# A nanobody against a DUF484 family protein

The target is a DUF484 family protein from Robiginitomaculum sp., or possibly one domain of it. Its binding site is almost entirely helical and mixes hydrophobic side chains with polar and charged ones.

Target sequence: MSEEHSAAIINLDSAARLRLEGKVRRLAMERDALIQTMRTNHASTAQIHGAVLALVDARDLGMLDQRLAGHVRQSLGADVLRVLVEGLQSPDHTRAIQGAPKGLVLRVMDGHNERLGPCQAYGPDVFGTEAEALRSEMLIRINVRGREGLFALGSRDRLTYRPDHGTDLAAFLARVVERLVAAWAPA

Starting nanobody: QVQLQESGGGSVQAGGSLTLSCAASGYTSFIIGMGWFRQAPGKENEGVAAINFFNGITTYADSVKGRFTISRDNAKDTVYLRMNSLKPEDTAIYYCASSSFDLESLSFKVYWGQGTQVTVSS

Structure prediction before any mutation:
């Protein structure tokens, strides 16, 4: 059907086609407008989308590491971000993604899936030499091809990660990260 | 996949109230936000209200500010649209939508309900 259908004559075929074309365009516009509304209402929505895009656009483990240590860490307001995976050989020159000894996650998390609060005695095992400067932490268990791991955020500020704070954004990003590390890390 | 189930539409006199609800299911996706759109006969689609699932921030179209309230039941991926002081121009089909991130495809997705009719008579 084309634009040469007479405006003065609405036959059933032309009317049905116009309604369908209008519905398809409307639904596409509604989808785009909803996404745009959610993205433009506040900076935290834009930061979430930007952090996710930075992660999924990474094309190898090294790029993923750079995005984690930089853009993603900054978006989460962390002074240090680590992704630890038990049994992974630590890649050369990574800052965020590191291997961990077997049993670390069980010892640090004590069966919990998430922990927020003051940095604990396990700080050096999680954050390495940077642990001394950190005062609060958020730790989230991850699973990378069946291997235990941690998505770990550290802050020099004691008040950044408190036990009564929510973890929803960090937990979401941890689920994205565990899948991407699984895709790029050596088996 | 996210599936959206809308309810609460119907007919009401001008000045009345209605509450729409939209329940989301689909456990492999993270919902970033949910919202409502409407389409009146012969008019373009209009975004009505939206709520961000990470921080709870809400937004409204200018035409409904002060009259409509979007809220979320955190324990159930369900949002509500409380519509007060309804006017005949609020008559439309109301669609629920979710903005989600699908972990299996690692991509952003938008899901739509089938729509529910709201009719406000003078």
């Amino acid at each position: 059907m084309s634009e040469e259908h007479s405006a003065a004559i609405i036959n059933l075929d032309s009317a049905a086609r116009l309604r369908l074309e209008g519905k398809v365009r409307r639904l596409a516009m509604e989808r785009d407008a909803l996404i745009q509304t959610m993205r433009t209402n506040h900076a935290s929505t834009a930061q979430i989308h930007g952090a996710v895009l930075a992660l999924v656009d990474a094309r190898d483990l090294g790029m993923l590491d750079q995005r984690l240590a930089g853009h993603v860490r900054q978006s989460l307001g962390a002074d240090v971000l680590r992704v630890l995976v038990e049994g992974l050989q630590s890649p050369d020159h990574t800052r965020a993604i590191q291997g961990a000894p077997k049993g670390l996650v069980l010892r640090v998390m004590d069966g919990h899936n998430e922990r927020l609060g003051p940095c604990q005695a396990y700080g050096p095992d999680v954050f390495g030499t940077e642990a001394e400067a950190l005062r609060s932490e958020m730790l989230i268990r991850i699973n990378v091809r069946g291997r235990e791991g941690l998505f770990a955020l550290g802050s020099r500020d004691r008040l950044t990660y408190r036990p009564d704070h929510g973890t929803d954004l960090a937990a979401f990003l941890a689920r994205v990260v565990e899948r991407l590390v699984a895709a790029w890390a050596p088996a | 996949q996210v599936q959206l189930q809308e309810s609460g539409g119907g007919s009401v006199q001008a000045g009345g109230s209605l509450t729409l609800s939209c329940a989301a299911s689909g456990y492999t996706s993270f919902i970033i936000g949910m919202g409502w759109f409407r389409q009146a006969p012969g008019k373009e689609n209009e975004g009505v209200a939206a709520i961000n699932f990470f921080n709870g921030i809400t937004t409204y179209a200018d035409s409904v500010k002060g009259r409509f309230t979007i809220s979320r039941d955190n324990a159930k991926d369900t949002v509500y649209l409380r519509m007060n002081s309804l006017k005949p121009e609020d008559t439309a089909i109301y669609y629920c939508a979710s903005s989600s991130f699908d972990l299996e495809s690692l991509s952003f997705k938008v899901y739509w309900g089938q729509g529910t009719q709201v009719t406000v008579s003078s």

All structures and outcomes here come from computation, and none from experiment. Numbering is sequential along each chain, not by an antibody scheme. Each mutant is compared with the parent, the best design so far, and its edits carry forward only if it becomes the new parent.

## CDR1, CDR2 and the rim of the site

The first mutant combines G35V in CDR1 with N55L in CDR2. The binder's G35 has no steady contact, while N55 hydrogen-bonds to target S44. Predicted affinity is essentially unchanged. V35 makes no lasting contact either, and L55 only grazes S44, which suggests that the asparagine's hydrogen bond is dispensable.

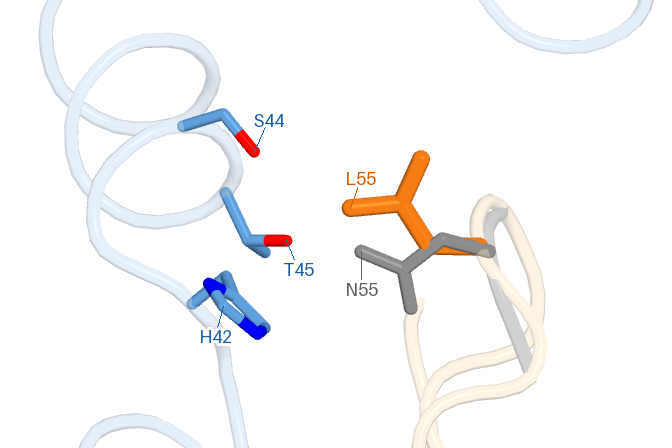
N55L beside target H42, S44 and T45, with the old side chain gray, the new one orange and target residues blue. The close-ups each come from a single predicted structure, whose polar contacts are dashed; the text follows the consensus of the predictions, so the two can differ.

F30V shrinks a CDR1 residue that lies against target F172 and R175. Predicted affinity increases, and this mutant becomes the parent. V30 touches only F172, while binder I32 gains target I48 and binder N52 gains a hydrogen bond to target S44. The smaller side chain may let the neighboring loops settle closer.

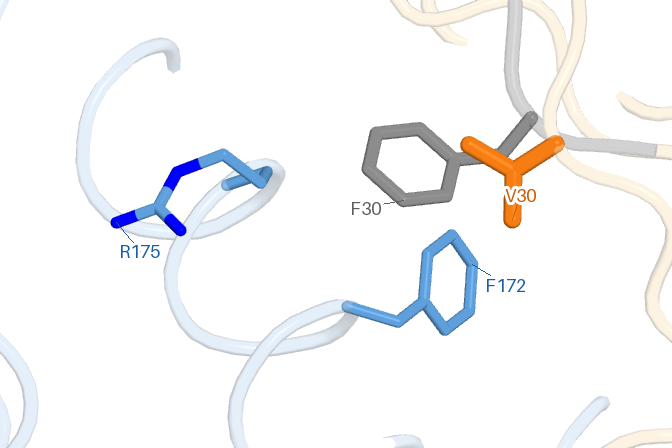
F30V with target F172 and R175.

Next come F53Y, T59I and L103F together. In CDR2, F53 brushes target D168 and T59 rests on H42; in CDR3, L103 meets target R175, V176 and R179. The mutant ranks worse. Y53 remains marginal, I59 scarcely reaches H42, and F103 adds target F172, as does binder I32. However, binder N52 loses its bond to S44 and binder L106 leaves R179. Extra bulk may displace these neighbors, but no single edit can be blamed.

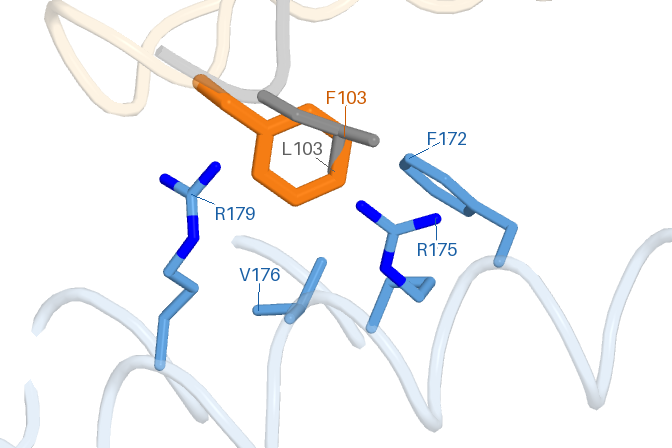
L103F among target F172, R175, V176 and R179.

G33F places a ring in CDR1 where the glycine has no steady contact. The edit is predicted to be tolerated, with no clear gain, so the parent stays. F33 lies against target T37 and T45, small polar residues that perhaps offer a ring little reward.

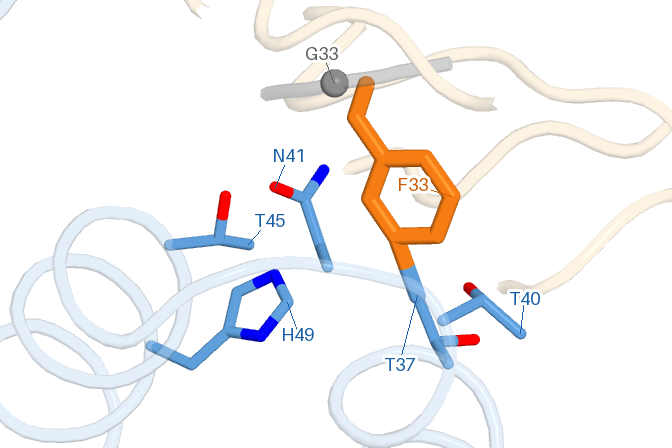
G33F near target T37, T40, N41, T45 and H49.

## The hydrophobic patch and its neighbors

F101L alters a CDR3 residue that sits against target V52, V56, F172 and V176. Predicted affinity decreases sharply. The mutant cannot be placed on the target with confidence. Leucine is still hydrophobic, so this patch probably needs the size and flat shape of the ring.

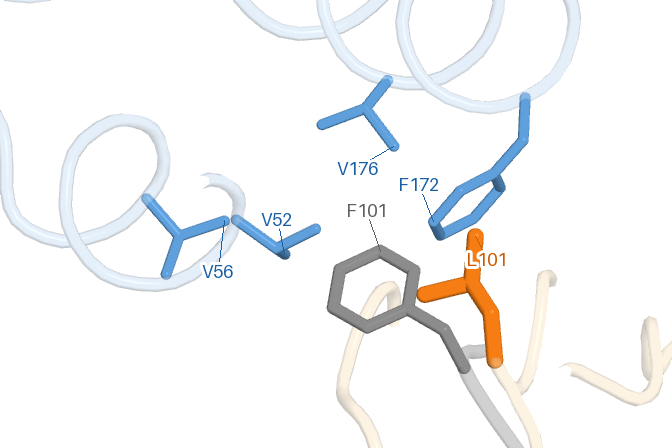
F101L laid onto the parent's pose, with target V52, V56, F172 and V176.

Another mutant joins G33F with N55G and S99E. In the parent, G33 lacks steady contact, N55 now only skims target S44, and S99 in CDR3 hydrogen-bonds to target H49. This is a better predicted binder and becomes the parent. F33 now packs against target I35, M38, R39 and T45, E99 forms a salt bridge with R39, and G55 has no stable contact. Binder framework residues F37 and W112 gain target I35 and L34, respectively. Since G33F alone was neutral, the ring may need its companion edits to find a more hydrophobic seat, though their shares cannot be separated.

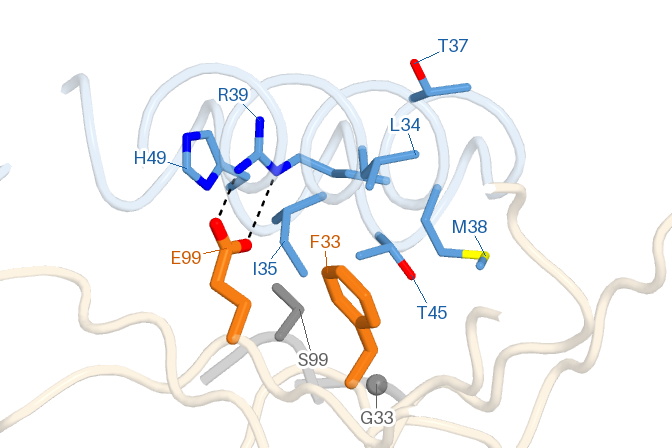
G33F and S99E with target L34, I35, T37, M38, R39, T45 and H49.

F101E substitutes an acid for the ring that covers target V52, V56, F172 and V176. The mutant ranks far worse, and no reliable binding arrangement emerges. Glutamate removes the ring and would also bury a charge among nonpolar side chains, both plausible costs.

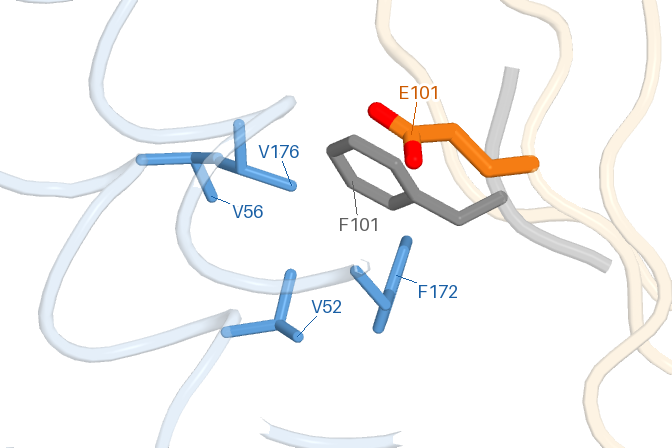
F101E superimposed on the parent's pose, with target V52, V56, F172 and V176.

In CDR2, F54L changes the residue nestled among target I48, D168, L169 and F172. Predicted affinity is lower. L54 keeps the same partners, but elsewhere binder F33 loses R39, F101 loses V56 and L106 loses R179. The larger ring may help seat the whole nanobody.

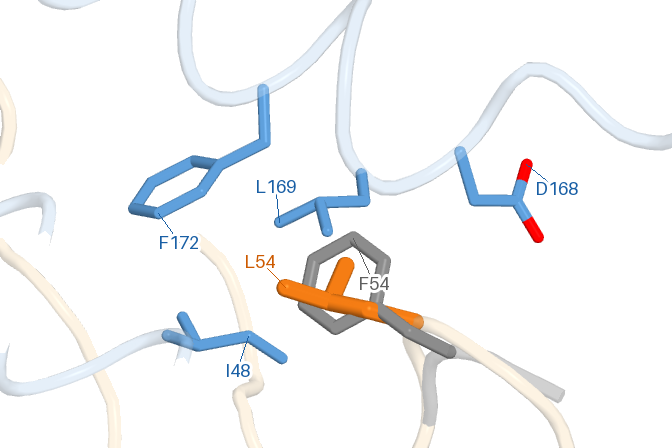
F54L among target I48, D168, L169 and F172.

F33G and L103G remove side chains from CDR1 and CDR3 together. F33 contacts target I35, M38, R39 and T45, while L103 lies along R175, V176 and R179, its backbone hydrogen-bonded to R179. The pair is predicted to be severely damaging, and the model gives no dependable placement. Lost packing and greater loop flexibility could both contribute.

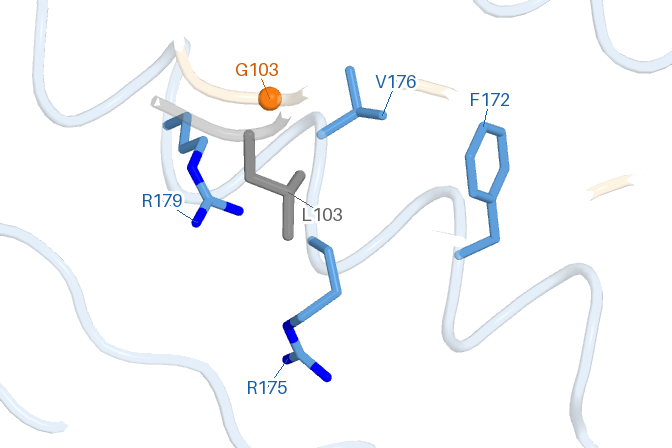
L103G with target F172, R175, V176 and R179.

## The polar edge and the flanking contacts

S29D and I57D add acids to CDR1 and CDR2. S29 has no steady partner, and I57 only brushes target H42 and S44. The mutant ranks better and takes over as parent. D29 remains free of steady contact, whereas D57 packs against S44, hydrogen-bonds to it and makes a backbone hydrogen bond with H42. Aspartate seems to suit this polar edge better than isoleucine, although I57D is not tested alone.

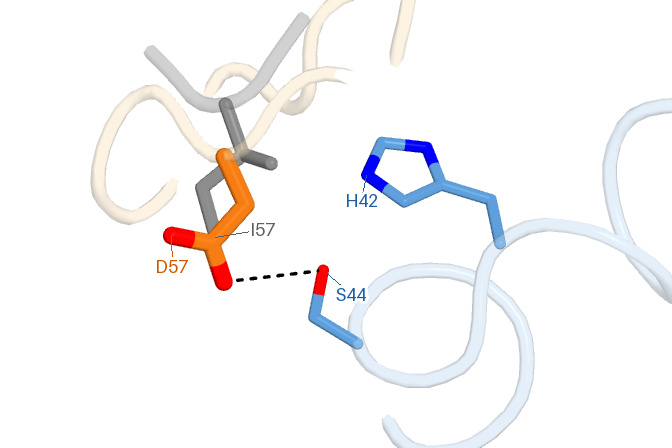
I57D beside target H42 and S44.

L106Y enlarges a CDR3 residue resting on target R179 and L180. The result is a much poorer predicted binder. Y106 keeps both partners and reaches target V56, but binder F101 loses V176, and L103 loses R175 and its backbone bond to R179. The tyrosine appears to push its own loop out of position.

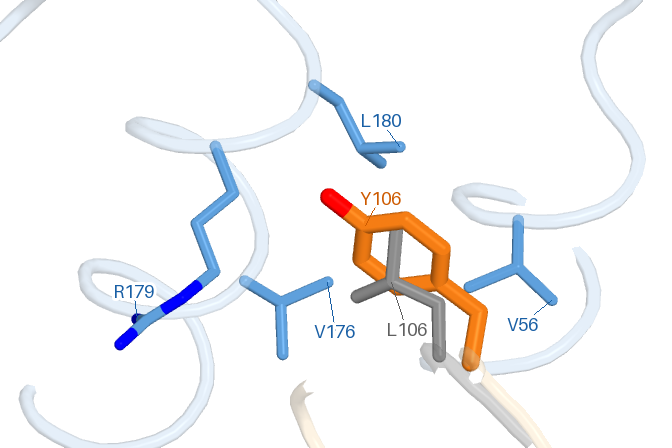
L106Y with target V56, V176, R179 and L180.

F33L and L106G trim the binder residue on target I35, M38 and T45 and the one on R179 and L180. Predicted affinity falls steeply. L33 keeps M38 and T45 but trades I35 for R39 and H42, and G106 merely grazes target V56. Binder N52 loses its hydrogen bond to S44, and L103 its bond to R179. Both flanks probably loosen, in unknown proportion.

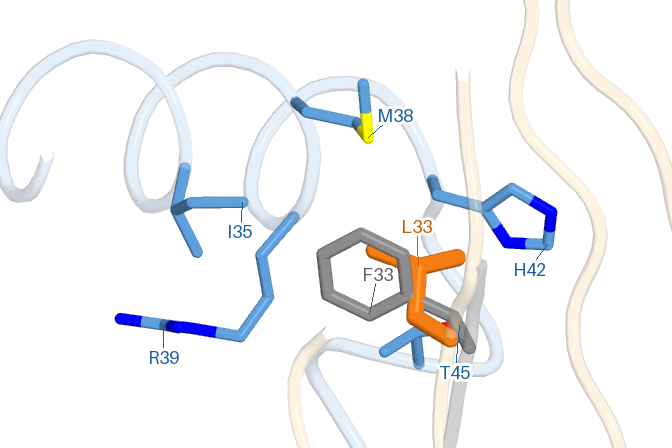
F33L with target I35, M38, R39, H42 and T45.

F33G alone removes the ring from target I35, M38 and T45. Predicted affinity decreases. G33 makes no steady contact and the nanobody shifts: its I32 gains target I48 and F172, but its framework F37 leaves I35 and M38, and its N45 leaves L34. In this parent, the ring apparently helps hold the framework against the target.

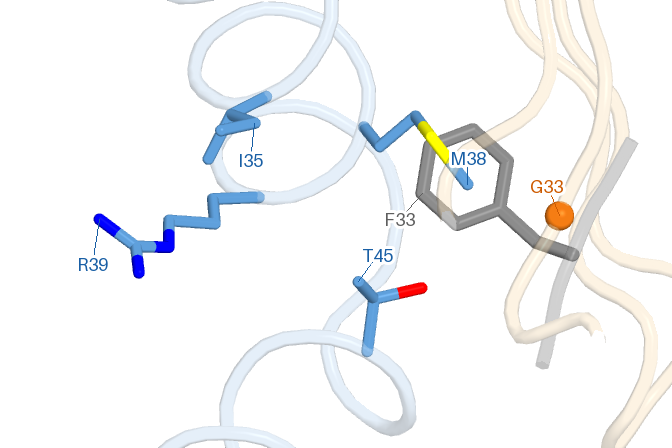
F33G near target I35, M38, R39 and T45.

## CDR1 and CDR3 across the helical face

I32F, F33L and F101S are made together. Binder I32 lightly touches target T45 and I48, F33 sits on I35, M38 and T45, and F101 covers V52, V56, F172 and V176. Predicted affinity is far lower, with no trustworthy model of the complex. Given the single edits at 101, losing that ring could be enough, so little can be inferred about I32F or F33L.

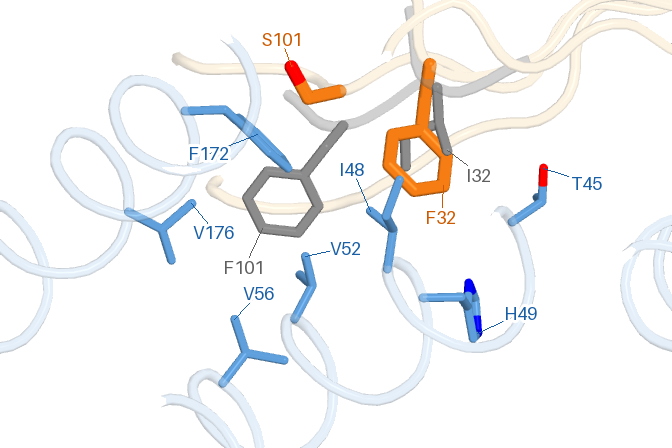
F101S and I32F laid onto the parent's pose, with target T45, I48, H49, V52, V56, F172 and V176.

F101Y and L106I are conservative edits to the CDR3 residues on the target's V52, V56, F172 and V176 patch and on R179 and L180. The combination is predicted to be highly damaging, and the binding position is left uncertain. Tyrosine's hydroxyl may fit the nonpolar patch poorly, or isoleucine's branching may disturb the loop; the two are not separated.

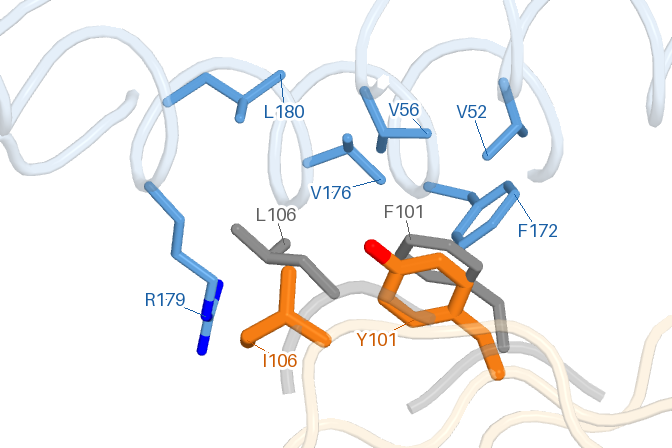
F101Y and L106I overlaid on the parent's pose, with target V52, V56, F172, V176, R179 and L180.

## What the target wants from a binder

The best design carries S29D, F30V, G33F, N55G, I57D and S99E. It ranks far better than the start, and its interface is predicted with confidence.

Final nanobody: QVQLQESGGGSVQAGGSLTLSCAASGYTDVIIFMGWFRQAPGKENEGVAAINFFGGDTTYADSVKGRFTISRDNAKDTVYLRMNSLKPEDTAIYYCASESFDLESLSFKVYWGQGTQVTVSS

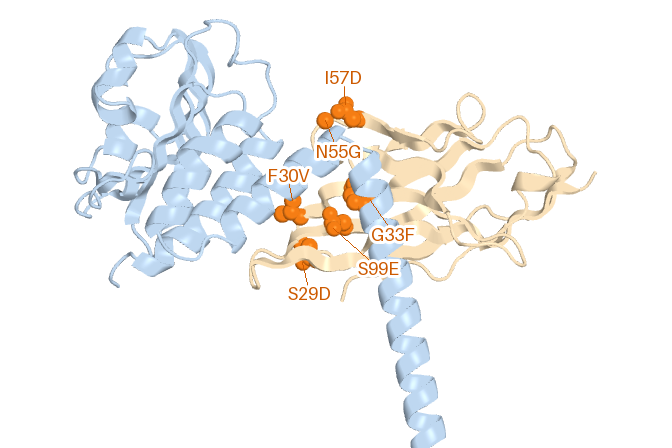
The final complex, with the target pale blue, the binder pale orange and side chains that differ from the start as orange spheres.

The predictions favor a hydrophobic center built on binder F101, against target V52, V56, F172 and V176, and binder F54, against I48, L169 and F172. Leucine is a poorer substitute for either ring, and every mutant that replaces F101 ranks far worse. Along target R175, V176, R179 and L180, leucine is favored at binder positions 103 and 106, while valine ranks above phenylalanine at 30.

On the other flank, binder F33 packs on target I35 and M38 alongside framework F37, in designs that also carry G55 and E99. Acids appear to suit the polar edges, with binder E99 facing target R39 and D57 facing H42 and S44, though each arrives with other edits.

The predictions argue against burying charge in the central patch, enlarging 106 to tyrosine, or cutting packing residues back to glycine. An added contact is not enough in itself, since it can come at the cost of those its neighbors already make.